The nanobody covered a largely helical surface of a macro domain-containing protein from Myxococcales, where charged side chains lay among small hydrophobic ones. All structures and binding outcomes here were predicted, and none was measured.

Target: MPTTFVKGDLFEDTKDVPSPRAFAFAADCSGAMDKGIAVAFKKRWPAFAEAYRARAEAGKMQLGDVFMWRDGDVVVYALGIQHGEKKAKVSTLARALETMATRAEGDGVTRITLPRIGAGKGGIDPARVKRVLVETGVVSPVALVVFEQFVRRAPAP

Starting nanobody: QVQLVESGGGLVRTGGSLRLSCAASGSDSDLFYFKWYRQAPGLQREWIATILFAGRVRYASSVEGRFTGSRENEETVYLYLNNLEPEDTAVYYCEVRDIVESRNYWGQGTQVTVSS

A model of the two together, with the target as the first chain:
């Protein structure tokens, strides 16, 4: 399935996605969700954040690992890409994406929505990130939709 | 530059088994995925398996259940050929995709011959 890159609100612009609505993000293996897009995931799904922290504290979240959480029609994948101050490797991202796509097929997921995977301090070269996402899509049975520029929609009052 | 070495071909009787291997070397990148193909004399090259980064394998329907691919590490993959039939006689090729350089490389092939 060709990977698509779009602009918009990753949470609000996915109403047309077949059930279950699946999301993924690059996560810190420590379980921390206090930086970047992880903050938005934690605010939106506090039960996911609690489950992910518990798994990380149990020592069950290593680089390249994928944690899946489901609540009703929502699925969230945490991709273990970062571990504290250690540099993220593009090979770690590639393995995590493949592992996620394999699990998603078994979970009945047909499409996964991802934010832009950051290239911040210790991050992965953005060109390599995009290439791995494209190559993963070529062989993936699950569609990857990447929100390359997150545009937050104002919440209803 | 990536260099590919295929090995493990040979002559085997119907119902026999072989293990093919493909090793890629010569690149600073370790982001490879591998495909196996075969070509019988006078026929088109046929895709038979794809081995991905984490070791997931996709098979052509013609070999599914009989052939098993596996990934030993970033640079080496195997293809186990089981329950071989004379129709499996072909040169087996490995193709590697180096996704960092966006380049494909082919091996020279290894001959598999299945006798009655």
């Amino acid at each position: 399935m060709p990977t698509t890159f779009v602009k918009g609100d990753l949470f609000e612009d996915t109403k047309d996605v077949p059930s279950p609505r699946a999301f993924a993000f690059a996560a810190d293996c420590s379980g921390a969700m206090d930086k970047g897009i992880a903050v938005a995931f934690k605010k939106r799904w506090p039960a996911f954040a609690e489950a992910y922290r518990a798994r990380a504290e149990a020592g069950k979240m290593q680089l390249g690992d994928v944690f899946m959480w489901r609540d009703g029609d929502v699925v969230v994948y945490a991709l273990g890409i970062q571990h504290g101050e250690k540099k993220a490797k593009v090979s770690t991202l590639a393995r995590a994406l493949e592992t996620m796509a394999t699990r998603a097929e078994g979970d009945g997921v047909t499409r996964i929505t991802l934010p832009r995977i950051g290239a911040g301090k210790g991050g992965i070269d953005p060109a390599r990130v995009k290439r791995v996402l494209v190559e993963t899509g070529v062989v993936s049975p699950v569609a990857l939709v990447v929100f390359e520029q997150f545009v937050r929609r104002a919440p209803a009052p | 530059q990536v260099q590919l070495v295929e090995s493990g071909g040979g002559l085997v009787r119907t119902g026999g088994s072989l293990r093919l291997s493909c090793a890629a070397s010569g690149s600073d990148s370790d982001l490879f995925y591998f495909k196996w193909y075969r070509q019988a004399p006078g026929l088109q090259r046929e895709w038979i398996a794809t081995i991905l980064f984490a070791g997931r394998v996709r098979y052509a329907s013609s070999v599914e259940g009989r052939f098993t691919g596996s990934r030993e590490n970033e640079e080496t993959v195997y293809l186990y050929l089981n329950n071989l039939e004379p129709e499996d006689t072909a040169v087996y090729y490995c193709e590697v995709r180096d996704i960092v350089e966006s380049r494909n490389y082919w091996g020279q092939g290894t001959q598999v011959t299945v006798s009655s």

Numbering ran sequentially along each chain, without an antibody scheme. Each variant carried mutations in the nanobody and was compared with the baseline, the best design up to that point.

## Variant 1

F53→P was favored by the calculation and became the baseline. In CDR2, proline kept phenylalanine's contact with target A94 but, lacking an amide hydrogen, gave up the backbone hydrogen bond to E98. Binder A54 gained packing against target R95, while hydrogen bonds to target E135 and R131 disappeared. A stiffer loop may have outweighed these losses.

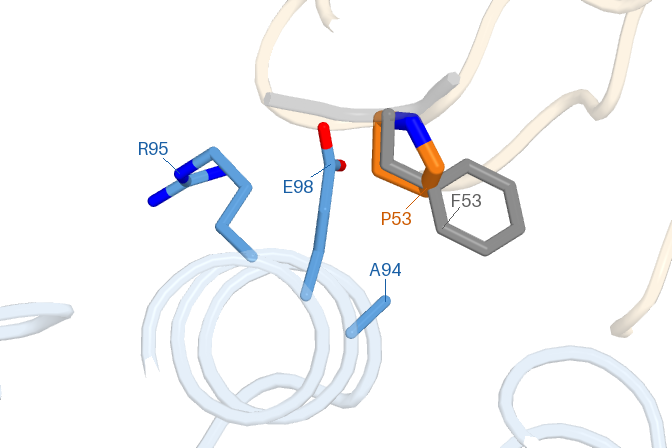
F53→P near target A94, R95 and E98, with the old side chain gray, the new one orange and target residues blue. In every panel, a dashed line is a polar contact in that particular model; the text follows the consensus of the predictions, so the two can differ.

## Variant 2

L31→I/Y33→H/A54→K/R58→F was predicted to be severely damaging. No reliable binding mode emerged. The original residues had spanned the site: L31 against target V90, S91 and A94, Y33 against E135, A54 against R95 and E98, and R58 paired with E105. No single mutation could be blamed.

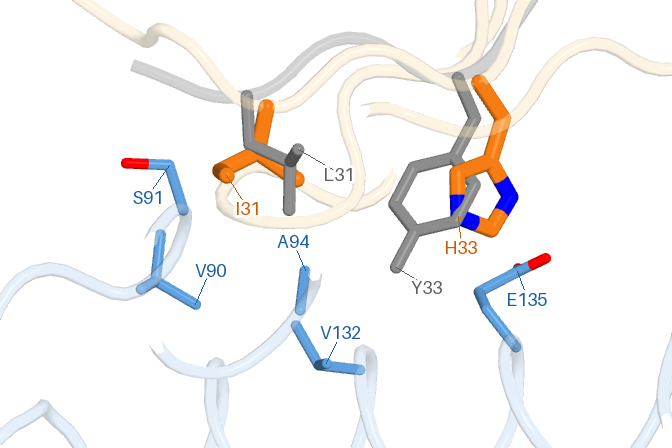
L31→I/Y33→H, overlaid on the earlier pose, near target V90, S91, A94, V132 and E135.

## Variant 3

R56→K/V57→T was predicted to boost binding and was carried forward. Lysine kept the backbone hydrogen bond to target E98 and packed against E98 and T102, but lost arginine's salt bridge to E105. Neither residue at binder position 57 made steady contact. Elsewhere, binder K35 paired with target E135 and binder T50 met V139, which may explain the gain.

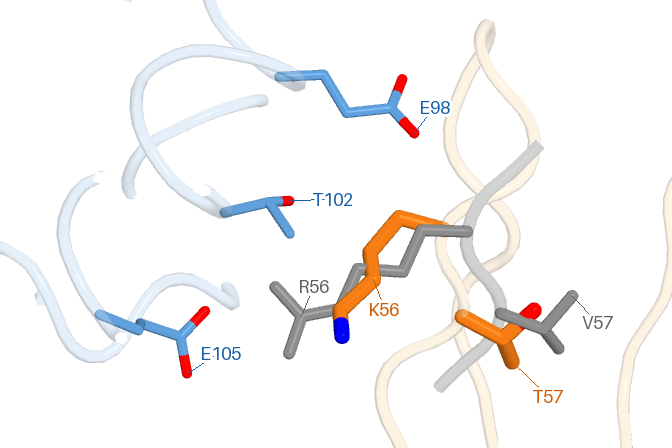
R56→K/V57→T near target E98, T102 and E105.

## Variant 4

The calculation strongly disfavored L52→H/R58→L. The nanobody could no longer be placed with confidence. In CDR2, L52 had rested against target E98 and V139, and R58 had paired with E105 while touching V139 and P141. A polar ring may have suited the leucine's position poorly, though the mutations were not separated.

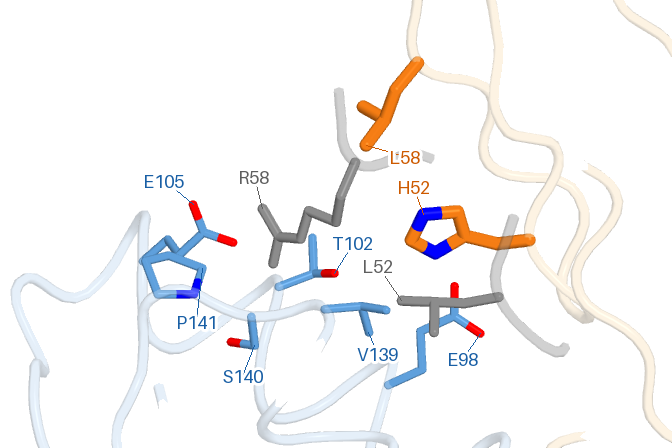
L52→H/R58→L near target E98, E105, V139 and P141.

## Variant 5

L31→V/R58→G/V100→D/S102→W was predicted to stabilize the complex and became the baseline. The pose shifted. In CDR3, D100 traded valine's packing on target R128 for hydrogen bonds to the side chain and backbone of S91. W102 replaced serine's hydrogen bond to target R131 with broad packing across V90, R128, R131 and V132. V31 touched only target S91, and G58 lost the salt bridge to E105, which binder K56 took over. The CDR3 contacts were a plausible, unisolated source of the gain.

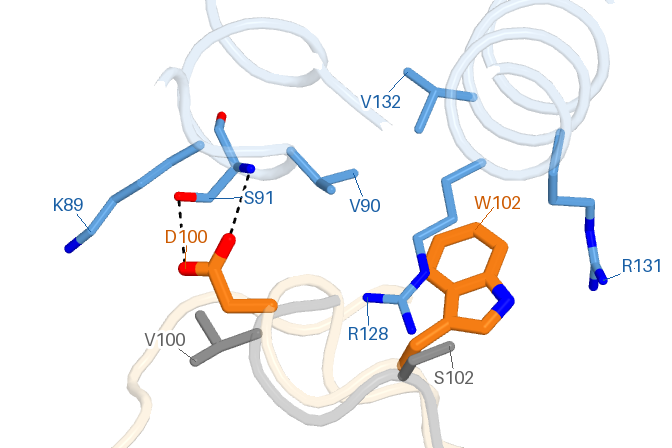
V100→D/S102→W, with the old binder overlaid on the new pose, near target V90, S91, R128, R131 and V132.

## Variant 6

Y33→S/T50→I/G55→R/G58→Q was predicted to diminish binding. Serine lost the tyrosine's packing on target A94 and E135, I50 and Q58 only grazed V139, and R55 lacked glycine's backbone hydrogen bond to E98. The pose moved, and binder K35 lost its salt bridge to target E135. Any of these losses could have contributed.

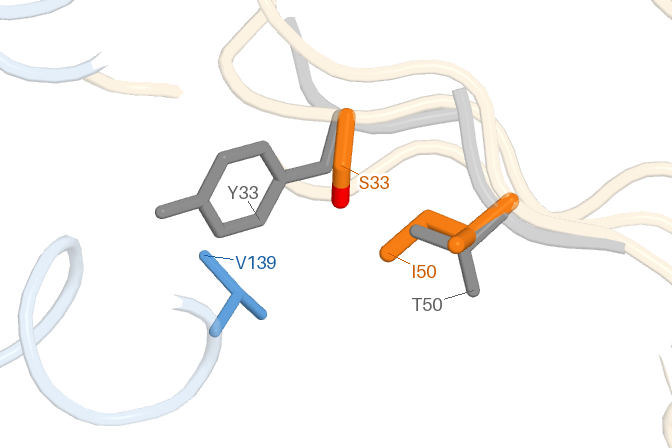
T50→I/Y33→S, with the old binder overlaid on the new pose, near target V139.

## Variant 7

P53→N/G55→K/K56→M/D100→H was predicted to be tolerated, and the baseline stayed. In a shifted pose, N53 gained hydrogen bonds to target E98 and T102, while K55 lost glycine's bond to E98. M56 preserved lysine's packing without its polar bonds, and H100 lost the hold on target S91. Gains and losses apparently balanced.

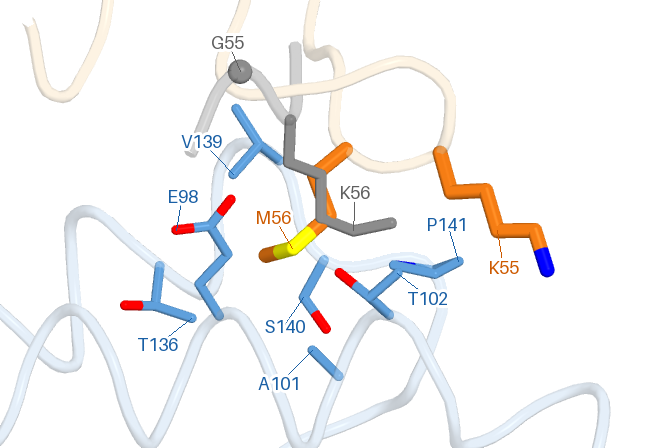
K56→M/G55→K near target E98, A101, T102, V139, S140 and P141.

## Variant 8

R97→Y/N104→D was predicted to be advantageous and was carried forward. Both CDR3 mutations changed the surroundings of target R131. Binder R97 had placed a like charge beside it, whereas tyrosine packed against it. N104 had made no steady contact, whereas aspartate formed a salt bridge. Replacing repulsion with attraction probably helped, even though binder W102 lost several contacts as it settled against target A127 and R128.

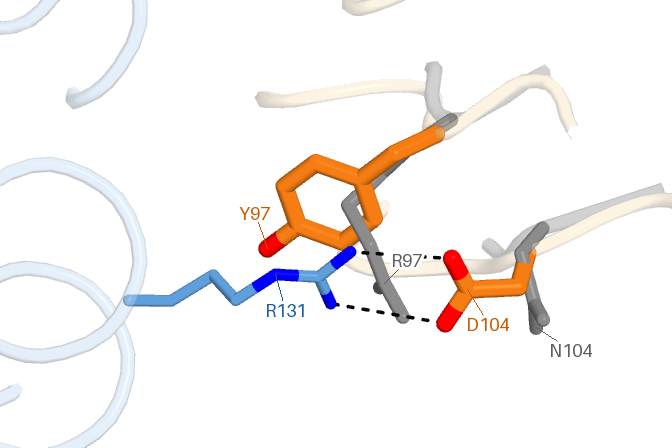
R97→Y/N104→D near target R131.

## Variant 9

L52→F was predicted to destabilize the complex severely. This mutation alone left no dependable pose. Leucine had fitted against target E98 and V139, and the larger, rigid ring presumably could not occupy that space, although it too was hydrophobic.

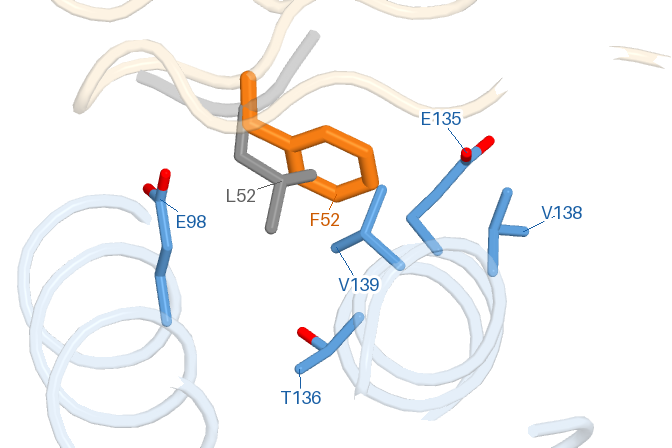
L52→F near target E98, E135, T136 and V139.

## Variant 10

L52→R/T57→W was heavily disfavored by the calculation. Again no convincing complex formed. T57 had only brushed target V139, whereas L52 had packed on both it and E98. Together with the histidine and phenylalanine results, this suggested that binder position 52 needed a compact aliphatic side chain, though tryptophan may have contributed.

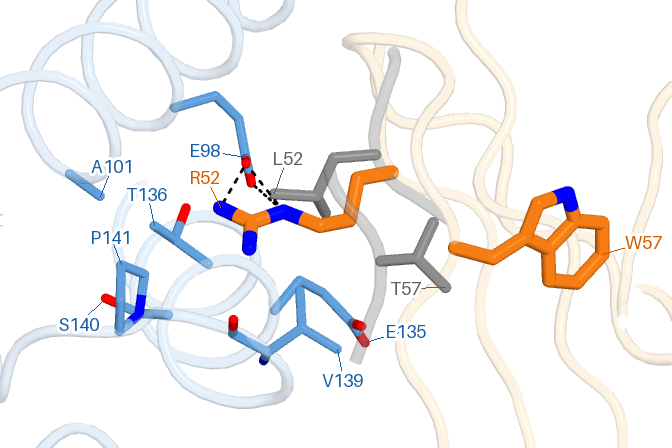
L52→R/T57→W near target E98, V139, S140 and P141.

## Variant 11

V31→L, which restored the starting CDR1 residue, was predicted to diminish binding. Both side chains packed against target S91 and R95, so the contacts did not explain the preference for valine.

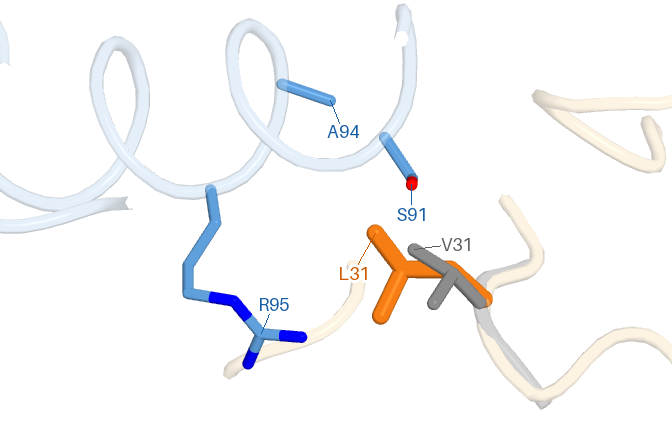
V31→L near target S91, A94 and R95.

## Variant 12

K56→T left predicted binding essentially unchanged and was not adopted. Threonine kept the backbone hydrogen bond to target E98, added a side-chain bond to it and still packed on V139. The salt bridge to target E105 vanished, suggesting that this charge pair was replaceable.

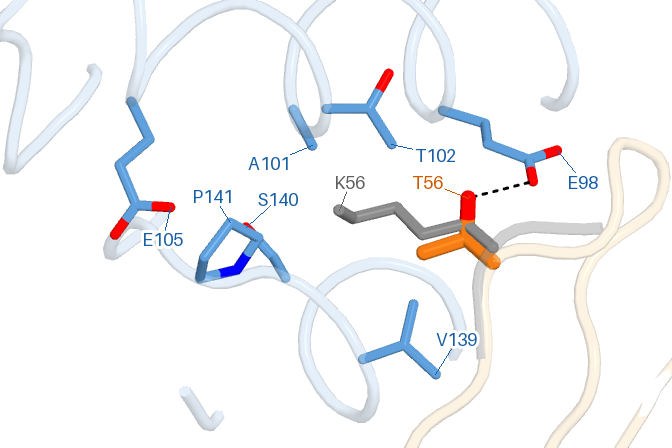
K56→T near target E98, T102, E105 and V139.

## Variant 13

K35→A was predicted to be highly damaging. Lysine had packed against target E135 and formed a salt bridge with it, whereas alanine made no steady contact. Binder D100 also lost packing on target S91. The pairing with E135 apparently far outweighed the lysine's proximity to the positive target R131.

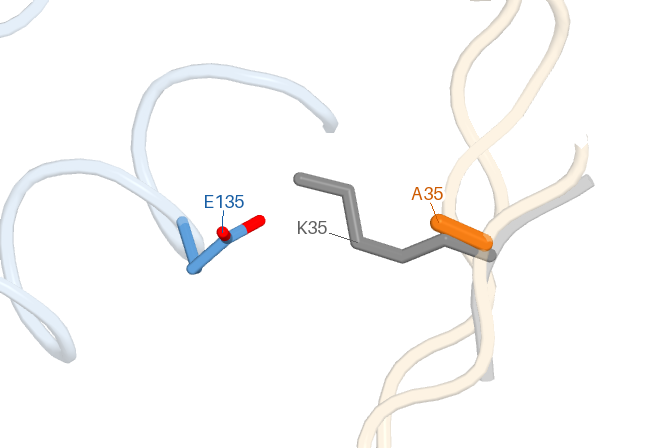
K35→A near target E135.

## Variant 14

T50→N/A54→G/T57→N/D104→P was predicted to destabilize the complex greatly. The asparagines preserved the earlier contacts with target V139, and G54 kept its backbone hydrogen bond to E98 but lost alanine's packing. Proline removed the salt bridge to target R131 and may have distorted CDR3, a plausible cause that was not tested alone.

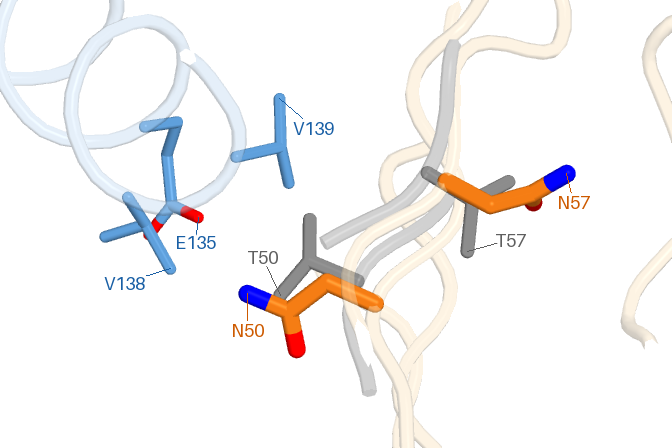
T50→N/T57→N near target E135, V138 and V139.

## Variant 15

The calculation strongly disfavored V31→N/P53→R/D100→L/W102→I. N31 scarcely reached target S91, where valine had packed. Unlike proline, R53 hydrogen-bonded to the S91 backbone, but it brought positive charge near target R95. L100 lost aspartate's bonds to target S91 and R128, and I102 kept tryptophan's contact with R128 but not A127. Repulsion and weaker anchoring probably combined.

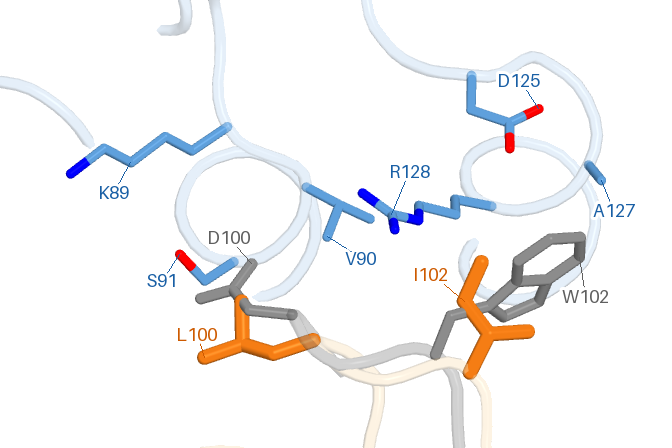
D100→L/W102→I near target V90, S91, A127 and R128.

## Variant 16

A54→R/I99→L was predicted to be neutral, leaving the baseline in place. Arginine kept alanine's contacts with target E98 and added a hydrogen bond to T99, but placed its charge beside R95. Binder L99 retained isoleucine's packing on target S91 and lost that on V90. These effects may have cancelled.

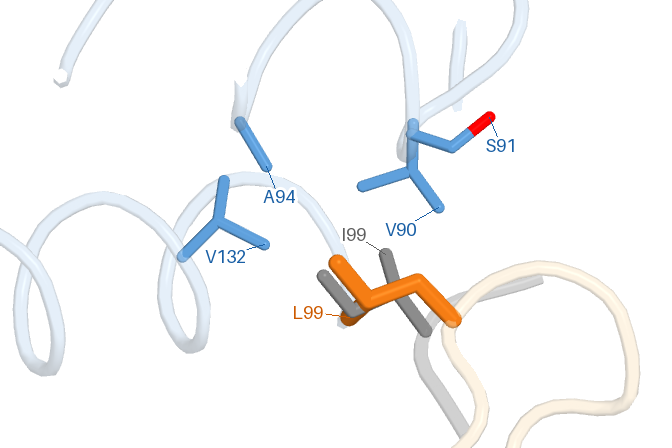
I99→L near target V90, S91, A94 and V132.

## Final design

Variant 8 was the best design overall, with a confidently modelled interface and predicted binding far better than the start. It carried L31→V/F53→P/R56→K/V57→T/R58→G/R97→Y/V100→D/S102→W/N104→D.

Final nanobody: QVQLVESGGGLVRTGGSLRLSCAASGSDSDVFYFKWYRQAPGLQREWIATILPAGKTGYASSVEGRFTGSRENEETVYLYLNNLEPEDTAVYYCEVYDIDEWRDYWGQGTQVTVSS

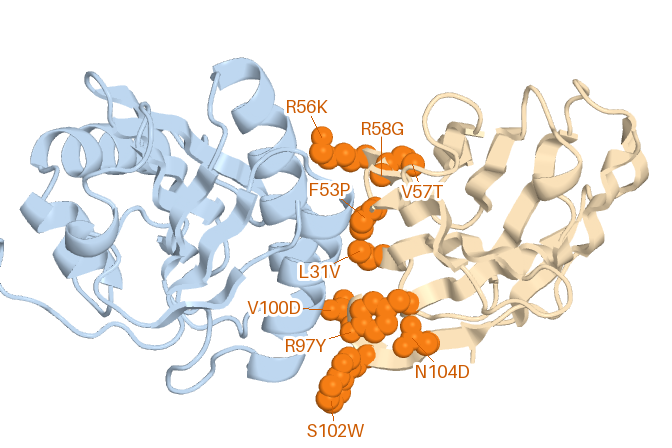
The final complex, with the target pale blue, the binder pale orange and side chains that differ from the start as orange spheres.

## What the predictions favored

Single mutations gave the clearest guidance. The predictions favored leucine at binder position 52 against target E98 and V139, lysine at 35 paired with E135, valine over leucine at 31 beside S91 and R95, and proline over phenylalanine at 53.

Combined mutations supported, less directly, an aromatic residue at binder position 97 and an acid at 104 around target R131, which binder E95 also paired with. They likewise pointed to a hydrogen-bonding aspartate at binder position 100 for target S91, tryptophan at 102 against R128, and tyrosine at 33 over V132 and E135. Binder residues 54 to 56 held target E98 largely through their backbone, and positions 54 and 56 accepted other side chains, with no need for a salt bridge to E105.

The predictions argued against larger or polar replacements for binder L52, against losing K35 and, more tentatively, against proline at 104 or additional positive charge facing target R131.